# Reading a nanobody's interface with IRS-1, one candidate at a time

A lysine in an exposed loop gives this target site its character: it carries a positive charge that a binder can answer with a negative one. Around it lie greasy strand residues, polar side chains and a few acids. The target is insulin receptor substrate 1 (IRS-1), which relays signals from the insulin receptor, and the binder is a nanobody.

Nothing here was measured in a laboratory: the structures and the effects on binding all come from a structure prediction model.

Target sequence: KEVWQVILKPKGLGQTKNLIGIYRLCLTSKTISFVKLNSEAAAVVLQLMNIRRCGHSENFFFIEVGRSAVTGPGEFWMQVDDSVVAQNMHETILEAMRAMSDAFR

Starting nanobody sequence: QVQLVESGGGLVQAEGSLRLSCLVSGDNFDDYIPGWYRQAPGKQREFVARITISGSLKYADSVRGRFTISKDNSKKTLYLQMGSLQPEDTAVYYCRLPDFDDYWGQGTQVTVSS

Backbone model:
């Protein structure tokens, strides 16, 4: 549904799971996937219901996941092209998380 | 660790051209959003050009149409082709690889005489 190119940083889960470098962040109504630039298969698929929070600062974006996530708890940090992209990602992902939470009720 | 070394600066007459190079040592050059910045005497450092993650080129309005940024990943080198140079372009030019702690080069002086 929505796709952004991001640079996953060696911080948090990026470091501990060796998910570092350029990825496509792919958002659907239920999931966020990280797909390495030169790969067709997702390196990680996160269920939106397992995301605790996300946020941005300047051109950085982060996603915090809870204990039920496939990676276990922690956070992903990533760079995006600029602060406008980071804000767009934040707003779009929050909307998807809210829609998932509302449907779950 | 990453180190950046700029070269190609110098003295040039107005309307002249220069090509700056920035050699990047270390792994993973491909995983950065590289760019050029400059600092004129008595002014703050300002953005000049960068290459986005998707490969798009971004320029400050003051240089658009005159400067061209490019890179060669195999040579780990970032370039800035500067044309139609004016005295206002006189500055120390820096290459940058943004990160949590940014990597900067030492800079190369460009001086444009009238």
């Amino acid at each position: 549904k929505e796709v952004w190119q991001v640079i996953l940083k060696p911080k948090g889960l990026g470091q501990t799971k060796n998910l570092i470098g350029i990825y496509r962040l792919c958002l659907t109504s239920k999931t966020i996937s990280f797909v390495k630039l030169n790969s067709e298969a997702a390196a990680v698929v996160l269920q939106l219901m397992n995301i605790r929070r996300c946020g941005h600062s300047e051109n950085f974006f982060f996603i915090e996941v809870g204990r039920s996530a496939v990676t276990g708890p922690g956070e992903f940090w990533m760079q995006v092209d600029d602060s406008v992209v980071a804000q767009n990602m934040h707003e779009t992902i929050l909307e998807a998380m809210r829609a998932m939470s509302d449907a779950f009720r | 660790q990453v180190q950046l070394v700029e070269s190609g600066g110098g003295l040039v007459q107005a309307e002249g051209s220069l090509r700056l190079s920035c050699l990047v040592s270390g792994d993973n050059f491909d995983d950065y959003i590289p760019g050029w910045y400059r600092q004129a005497p008595g002014k703050q450092r300002e953005f000049v050009a960068r290459i986005t993650i998707s490969g798009s080129l971004k320029y400050a309005d003051s240089v658009r149409g005159r400067f061209t940024i490019s890179k060669d990943n195999s040579k780990k080198t970032l370039y800035l082709q500067m044309g139609s140079l004016q005295p206002e372009d006189t500055a120390v030019y820096y290459c940058r690889l943004p990160d949590f702690d940014d990597y900067w080069g030492q800079g190369t002086q460009v001086t444009v005489s009238s």

The lysine is the target's K9, and the nanobody's D99, in CDR3, forms a salt bridge with it. Next to D99, F100 packs against the target's K9, K11, F60 and W77. In CDR2, I53 lies on a greasy patch that includes the target's I7, I22 and V80, while R50 pairs with the acid D82. Each candidate below changes the parent, meaning the best design so far.

## 1. What happens when Y32→V, S54→A and D99→Y arrive together?

In the parent, Y32 (CDR1) only grazes the target's I7, S54 (CDR2) makes a backbone hydrogen bond to Q5, and D99 holds K9 through its salt bridge. The combined substitutions are predicted to be severely damaging, and the parent stays. The model finds no binding pose it trusts, so there are no new contacts to read. Tyrosine has no negative charge to offer K9, which may contribute, but the three changes cannot be separated.

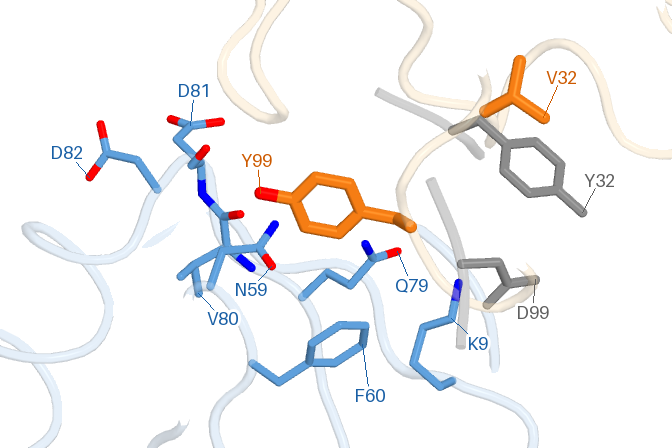
Y32→V and D99→Y laid onto the earlier design's pose, with old side chains gray, new ones orange and target residues, including K9, Q79 and D81, blue. Only one of the repeated predictions is pictured each time, with dashes for its possible hydrogen bonds; the text counts only contacts that most of the models share.

## 2. Can I53→L and F100→H reshape the greasy contacts?

I53 packs on the target's Q5, V6, I7, I22, V80 and D81 and makes a backbone hydrogen bond to D81. F100 covers K9, K11, F60 and W77. This candidate is a poorer predicted binder, so neither substitution is kept. Its pose is too uncertain to show what replaces the old contacts. Histidine is more polar than phenylalanine and may suit the greasy F60 and W77 less well, though leucine could share the blame.

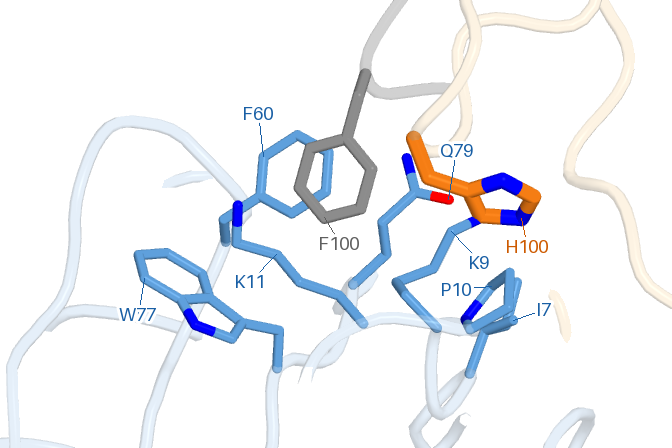
F100→H laid onto the earlier design's pose, near the target's K9, K11, F60 and W77.

## 3. What do D30→Y and D99→K do to the charge pattern?

D30, in CDR1, lightly touches the target's I22, and D99 is the salt-bridge partner of K9. Here the predicted loss is large, and the parent is unchanged. Again the model offers no dependable pose. Lysine at 99 would set one positive charge against another at K9, a likely source of trouble, although D30→Y may also contribute.

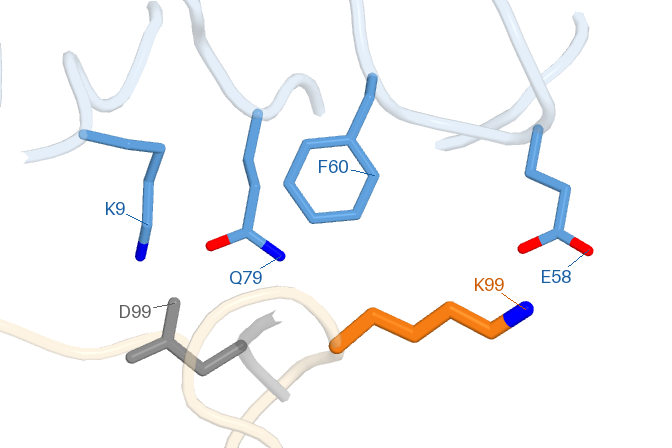
D99→K laid onto the earlier design's pose, near the target's K9, E58, F60 and Q79.

## 4. Does more acid in CDR3 help, with P98→E, D99→E and F100→L?

P98 brushes the target's Q79, D99 pairs with K9, and F100 packs on K9, K11, F60 and W77. Together the substitutions are predicted to diminish binding greatly, and none is carried forward. No reliable pose emerges. Glutamate keeps the negative charge at 99 but is longer than aspartate, so charge alone may not be enough there; with three changes at once, that remains a guess.

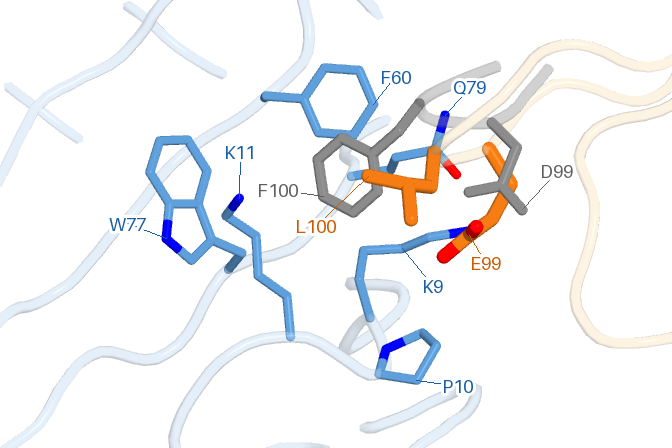
D99→E and F100→L laid onto the earlier design's pose, near the target's K9, K11, F60 and W77.

## 5. Is any greasy side chain enough at 100, as in F100→L?

This single substitution removes the aromatic ring that packs on the target's K9, K11, F60 and W77. The predicted effect is negative, and F100 stays in the parent. The model is unsure of the resulting pose. Leucine is greasy but smaller and not aromatic, so it probably cannot replace all that the ring covers.

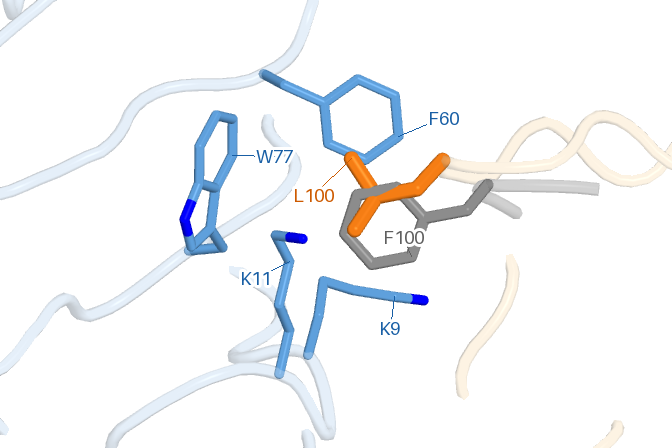
F100→L, near the target's K9, K11, F60 and W77.

## 6. And what if the ring is kept but made polar, as in F100→H?

Histidine now replaces F100 on its own, at the same patch of K9, K11, F60 and W77. A predicted loss follows, and the parent keeps its phenylalanine. Once more the pose is not confident. Histidine's ring is smaller and more polar, which may weaken the packing. Since this substitution is unfavorable alone, the earlier pairing with I53→L says little about leucine at 53.

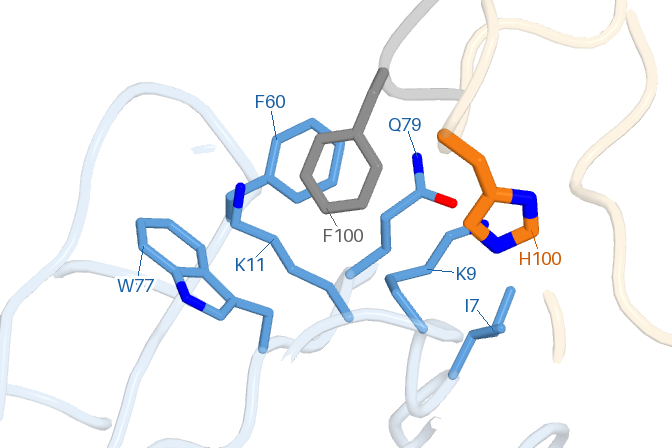
F100→H laid onto the earlier design's pose, near the target's I7, K11, F60 and W77.

## 7. What do D31→N, P98→D and D101→P bring?

D31, in CDR1, lightly touches the target's I7, G21 and I22. P98 just reaches Q79, and D101 has no steady contact with the target. This candidate is a better predicted binder, so all three substitutions enter the parent.

N31 now makes a backbone hydrogen bond to K9. D98 makes side-chain hydrogen bonds to N59 and Q79, plus a backbone one to Q79. P101 still touches nothing steadily, while F100 loses its packing on K9, K11 and W77 and keeps F60. Aspartate can hydrogen-bond through its side chain where proline cannot, a plausible part of the gain, but the three substitutions were not tested apart.

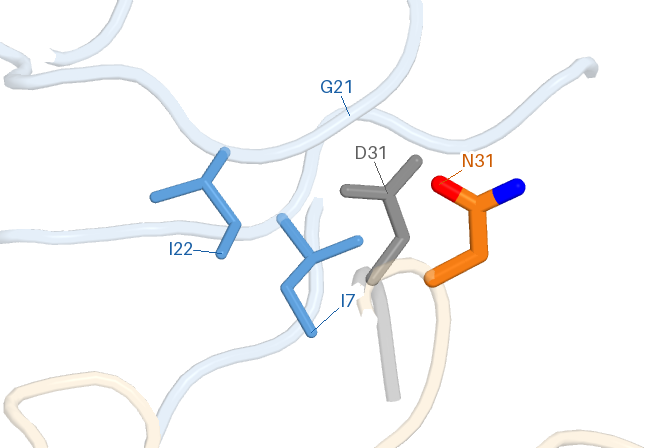
D31→N, near the target's I7, G21 and I22.

## 8. Can position 100 turn from greasy to charged, with F100→R and D102→S?

F100 now packs only on the target's F60, and D102 has no steady contact. The pair is predicted to boost binding, and both substitutions join the parent.

R100 still packs on F60, but its side chain also hydrogen-bonds to S57, both to that residue's side chain and to its backbone, and forms a salt bridge with E58. S102 remains without steady contact. Arginine's positive charge suits the acidic E58, which likely helps, though D102→S was not tested separately.

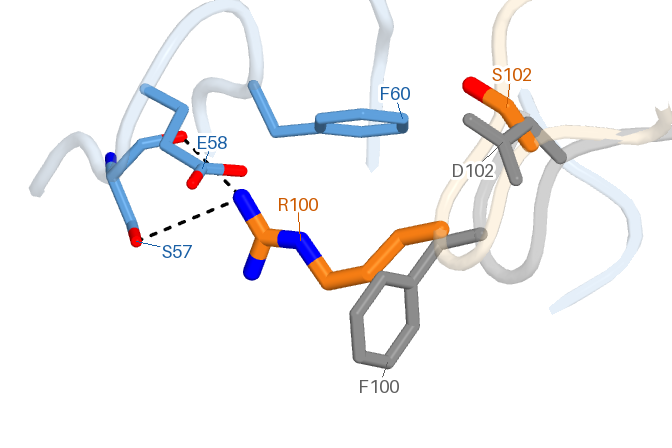
F100→R and D102→S, near the target's S57, E58 and F60.

## 9. How do I53→V and R100→I fare?

I53 packs on the target's Q5, V6, I7, I22, V80 and D81 and has its backbone hydrogen bond to D81. R100 bonds to S57, pairs with E58 and packs on F60. The two substitutions are predicted to be damaging, and the parent stands.

V53 keeps most of its contacts, losing only I22. I100 keeps F60 alone, and D98 loses its side-chain hydrogen bond to Q79. Isoleucine has no charge for E58, so R100→I may account for much of the loss, but the pairing leaves that open.

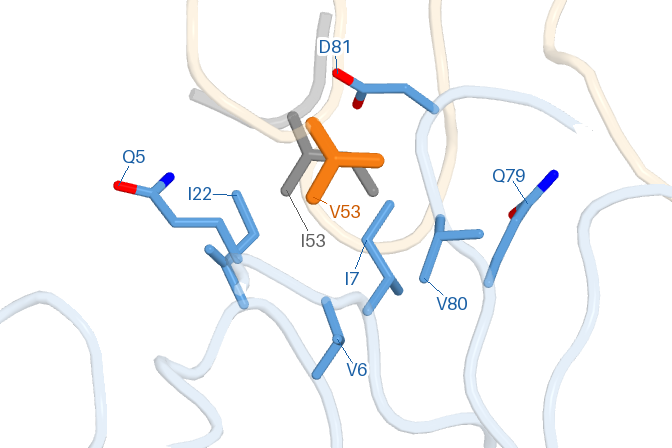
I53→V, near the target's I7, I22, V80 and D81.

## 10. Can D98→S and D99→E stand in for the two aspartates?

D98 hydrogen-bonds to the target's N59 and Q79, and D99 holds K9 by charge. This candidate is a far poorer predicted binder, and both aspartates remain. The model does not commit to a pose. Serine is shorter and uncharged, while glutamate is longer than aspartate; either could upset the fit, and the result does not say which.

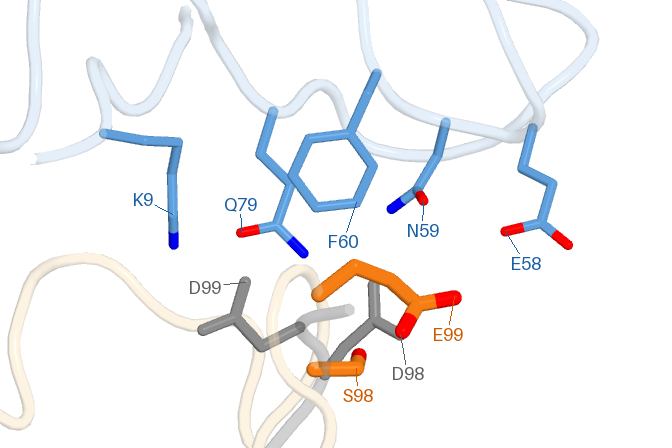
D98→S and D99→E laid onto the earlier design's pose, near the target's K9, N59, F60 and Q79.

## 11. Do slightly larger polar residues work, as in N31→Q and S54→T?

N31 makes its backbone hydrogen bond to the target's K9, and S54 only skims Q5. The predicted effect is negative, so the parent is kept. Q31 packs on G21 and no longer bonds to K9; T54 packs on Q5, but I53 loses V6. Both newcomers are bulkier, which may shift the loops slightly, though the share of each is unknown.

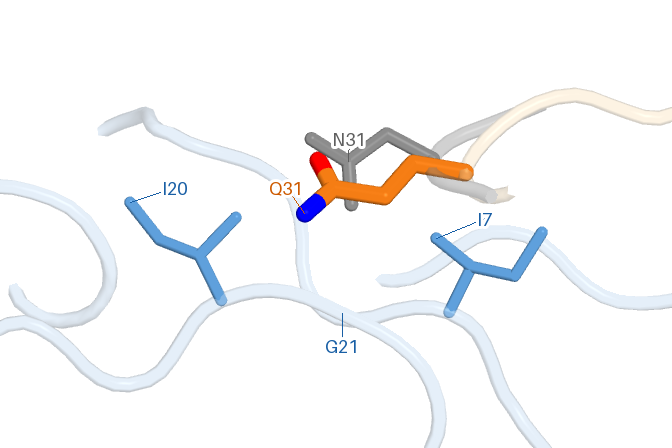
N31→Q, near the target's I7, I20 and G21.

## 12. What follows from D30→N, I33→K and D99→Y?

D30 lightly touches the target's I7 and I22, I33 (CDR1) packs on Q79, and D99 pairs with K9. A large predicted loss results, and nothing is carried forward. No trustworthy pose is available. Losing the negative charge opposite K9 is a likely contributor, but D30→N and I33→K cannot be cleared.

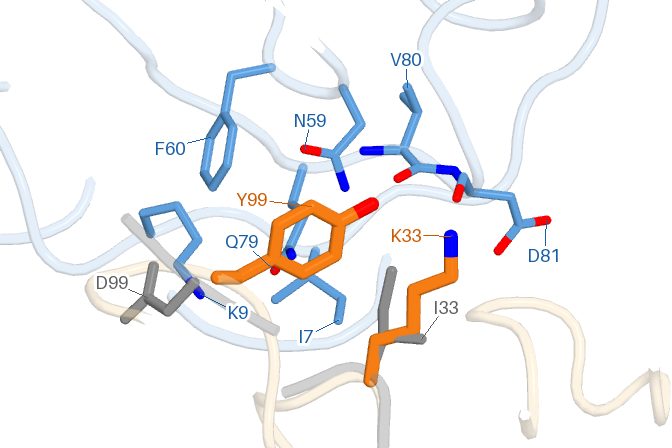
I33→K and D99→Y laid onto the earlier design's pose, near the target's I7, K9, Q79 and D81.

## 13. Is there slack in S54→P, D98→E and R100→K?

S54 barely meets the target's Q5, D98 hydrogen-bonds to N59 and Q79, and R100 engages S57, E58 and F60. As a set, the substitutions are predicted to be tolerated, with no real change, and the parent stays.

P54 lightly touches Q5 and D81. E98 keeps only its backbone hydrogen bond to Q79, and K100 keeps S57 and F60 but not the salt bridge with E58. Elsewhere, the nanobody's K58 gains a salt bridge with the target's D82, which may offset what was lost.

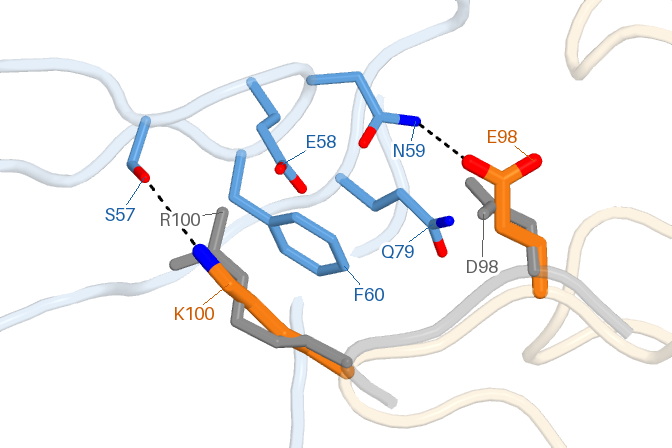
D98→E and R100→K, near the target's S57, E58, N59, F60 and Q79.

## 14. Does a residue that never touches the target matter, as in F29→L?

F29, in CDR1, has no steady contact with the target. Even so, its substitution is predicted to be severely damaging, and the parent keeps F29. The pose is uncertain, and contacts do not explain the result. Perhaps the aromatic ring supports the shape of the nanobody's own loop, which the smaller leucine would do less well.

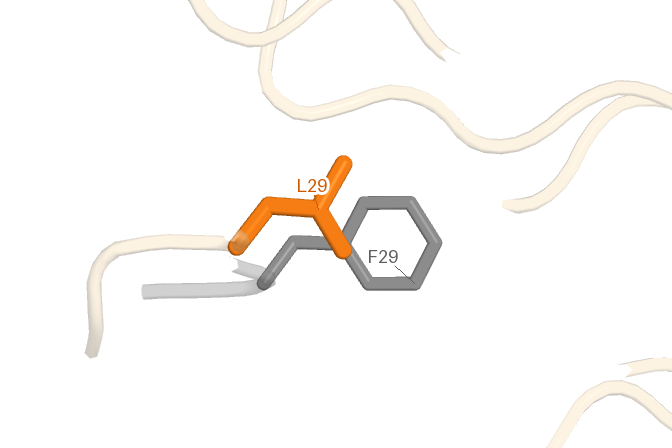
F29→L, with no target residue close enough to be drawn.

## 15. What does D99→F show on its own?

Only the salt-bridge partner of the target's K9 changes here. The predicted loss is large, and D99 stays. The model gives no firm pose. Phenylalanine is bulky and uncharged, so it cannot answer K9's positive charge, and this time no other substitution clouds the reading.

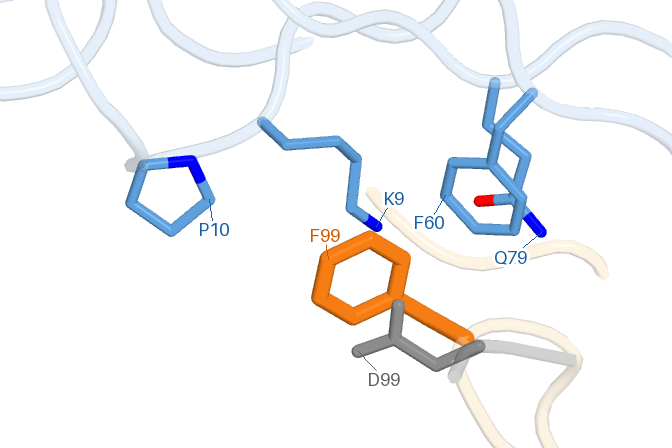
D99→F laid onto the earlier design's pose, near the target's K9, P10, F60 and Q79.

## 16. Can the CDR2 anchor shrink, as in I53→A?

I53 packs on the target's Q5, V6, I7, I22, V80 and D81, with a backbone hydrogen bond to D81. Trimming it to alanine is predicted to be advantageous, and A53 enters the parent.

A53 packs only on I7 and V80, but its backbone now hydrogen-bonds to both Q5 and D81. Nearby, T52 and S54 gain hydrogen bonds to D81, and D30 packs on I22, while D98 loses its bond to N59. The smaller side chain may let the loop settle into these polar contacts.

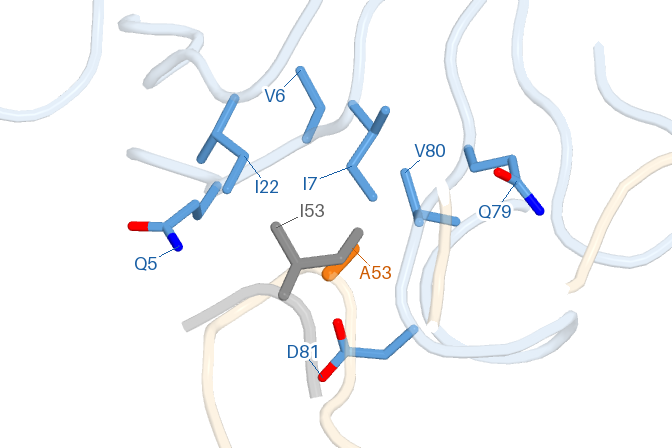
I53→A, near the target's Q5, I7, I22, V80 and D81.

## 17. Would an aromatic ring at 30 cover I22 better, as in D30→F?

D30 now packs on the target's I22, a greasy residue that might seem to welcome phenylalanine. Yet the substitution is predicted to diminish binding sharply, and D30 remains. F30 makes only glancing contact with I22. Its bulk may fit poorly here, but that small change in contact does not explain so large a loss.

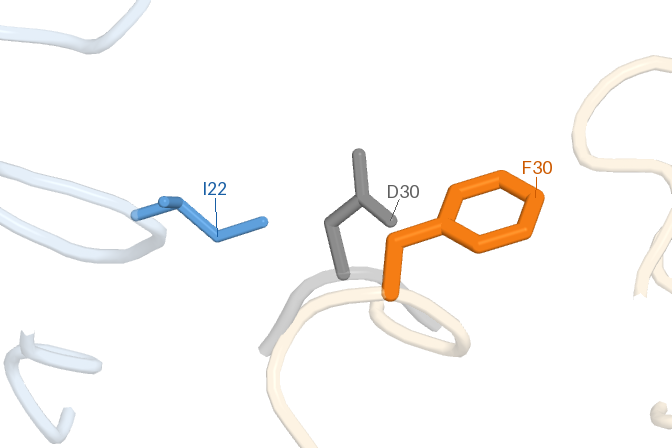
D30→F, near the target's I22.

## 18. Are the hydroxyls of CDR1 and CDR2 needed, with Y32→F and S54→V?

Y32 lightly touches the target's I7, K9 and Q79. S54 hydrogen-bonds to D81 through both its backbone and its side chain. The pair is a much poorer predicted binder, and the parent is retained. No pose can be relied on. Valine lacks the hydroxyl that serine offers D81, a possible cause, though Y32→F may matter too.

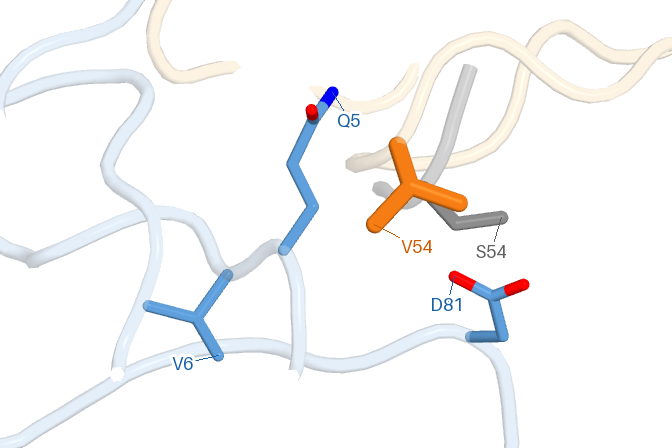
S54→V laid onto the earlier design's pose, near the target's Q5, V6 and D81.

## The design that emerges

The best design is the parent left standing after I53→A. It combines D31→N, I53→A, P98→D, F100→R, D101→P and D102→S, and is a far better predicted binder than the starting nanobody.

Best design sequence: QVQLVESGGGLVQAEGSLRLSCLVSGDNFDNYIPGWYRQAPGKQREFVARITASGSLKYADSVRGRFTISKDNSKKTLYLQMGSLQPEDTAVYYCRLDDRPSYWGQGTQVTVSS

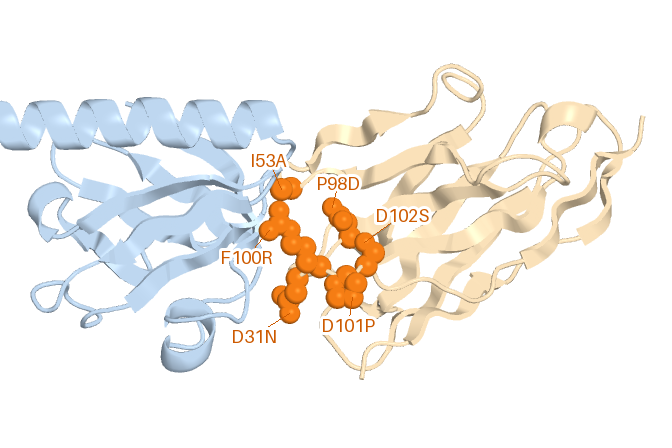
The whole final complex, with the target pale blue, the binder pale orange and the side chains that differ from the start as orange spheres.

## What this target wants from a binder

The predictions favor a negative charge opposite the target's K9. Aspartate at 99 is the clearest case: phenylalanine alone is strongly unfavorable there, and tyrosine, lysine and glutamate all appear in failing combinations. Glutamate's record hints that length matters as well as charge.

At 100, they favor a long, positively charged side chain that can reach S57 and E58 while lying on F60. Lysine is tolerated in company; isoleucine appears in a poorer pair. Leucine and histidine lose to phenylalanine, but neither was tried against arginine. At 98, a side chain that hydrogen-bonds to Q79 looks useful, though its contribution was never isolated.

In CDR2, small residues look best. Alanine at 53 is favored on its own, and serine at 54 bonds well to D81, although its replacements were always tested in combinations. In CDR1, the predictions advise keeping F29 and avoiding an aromatic residue at 30, while I33 on Q79 and N31 near K9 seem worth preserving, with less certainty.

The broader lesson is that filling greasy space is not enough here. The predictions favor matched charges and polar contacts, with side chains small enough to let them form.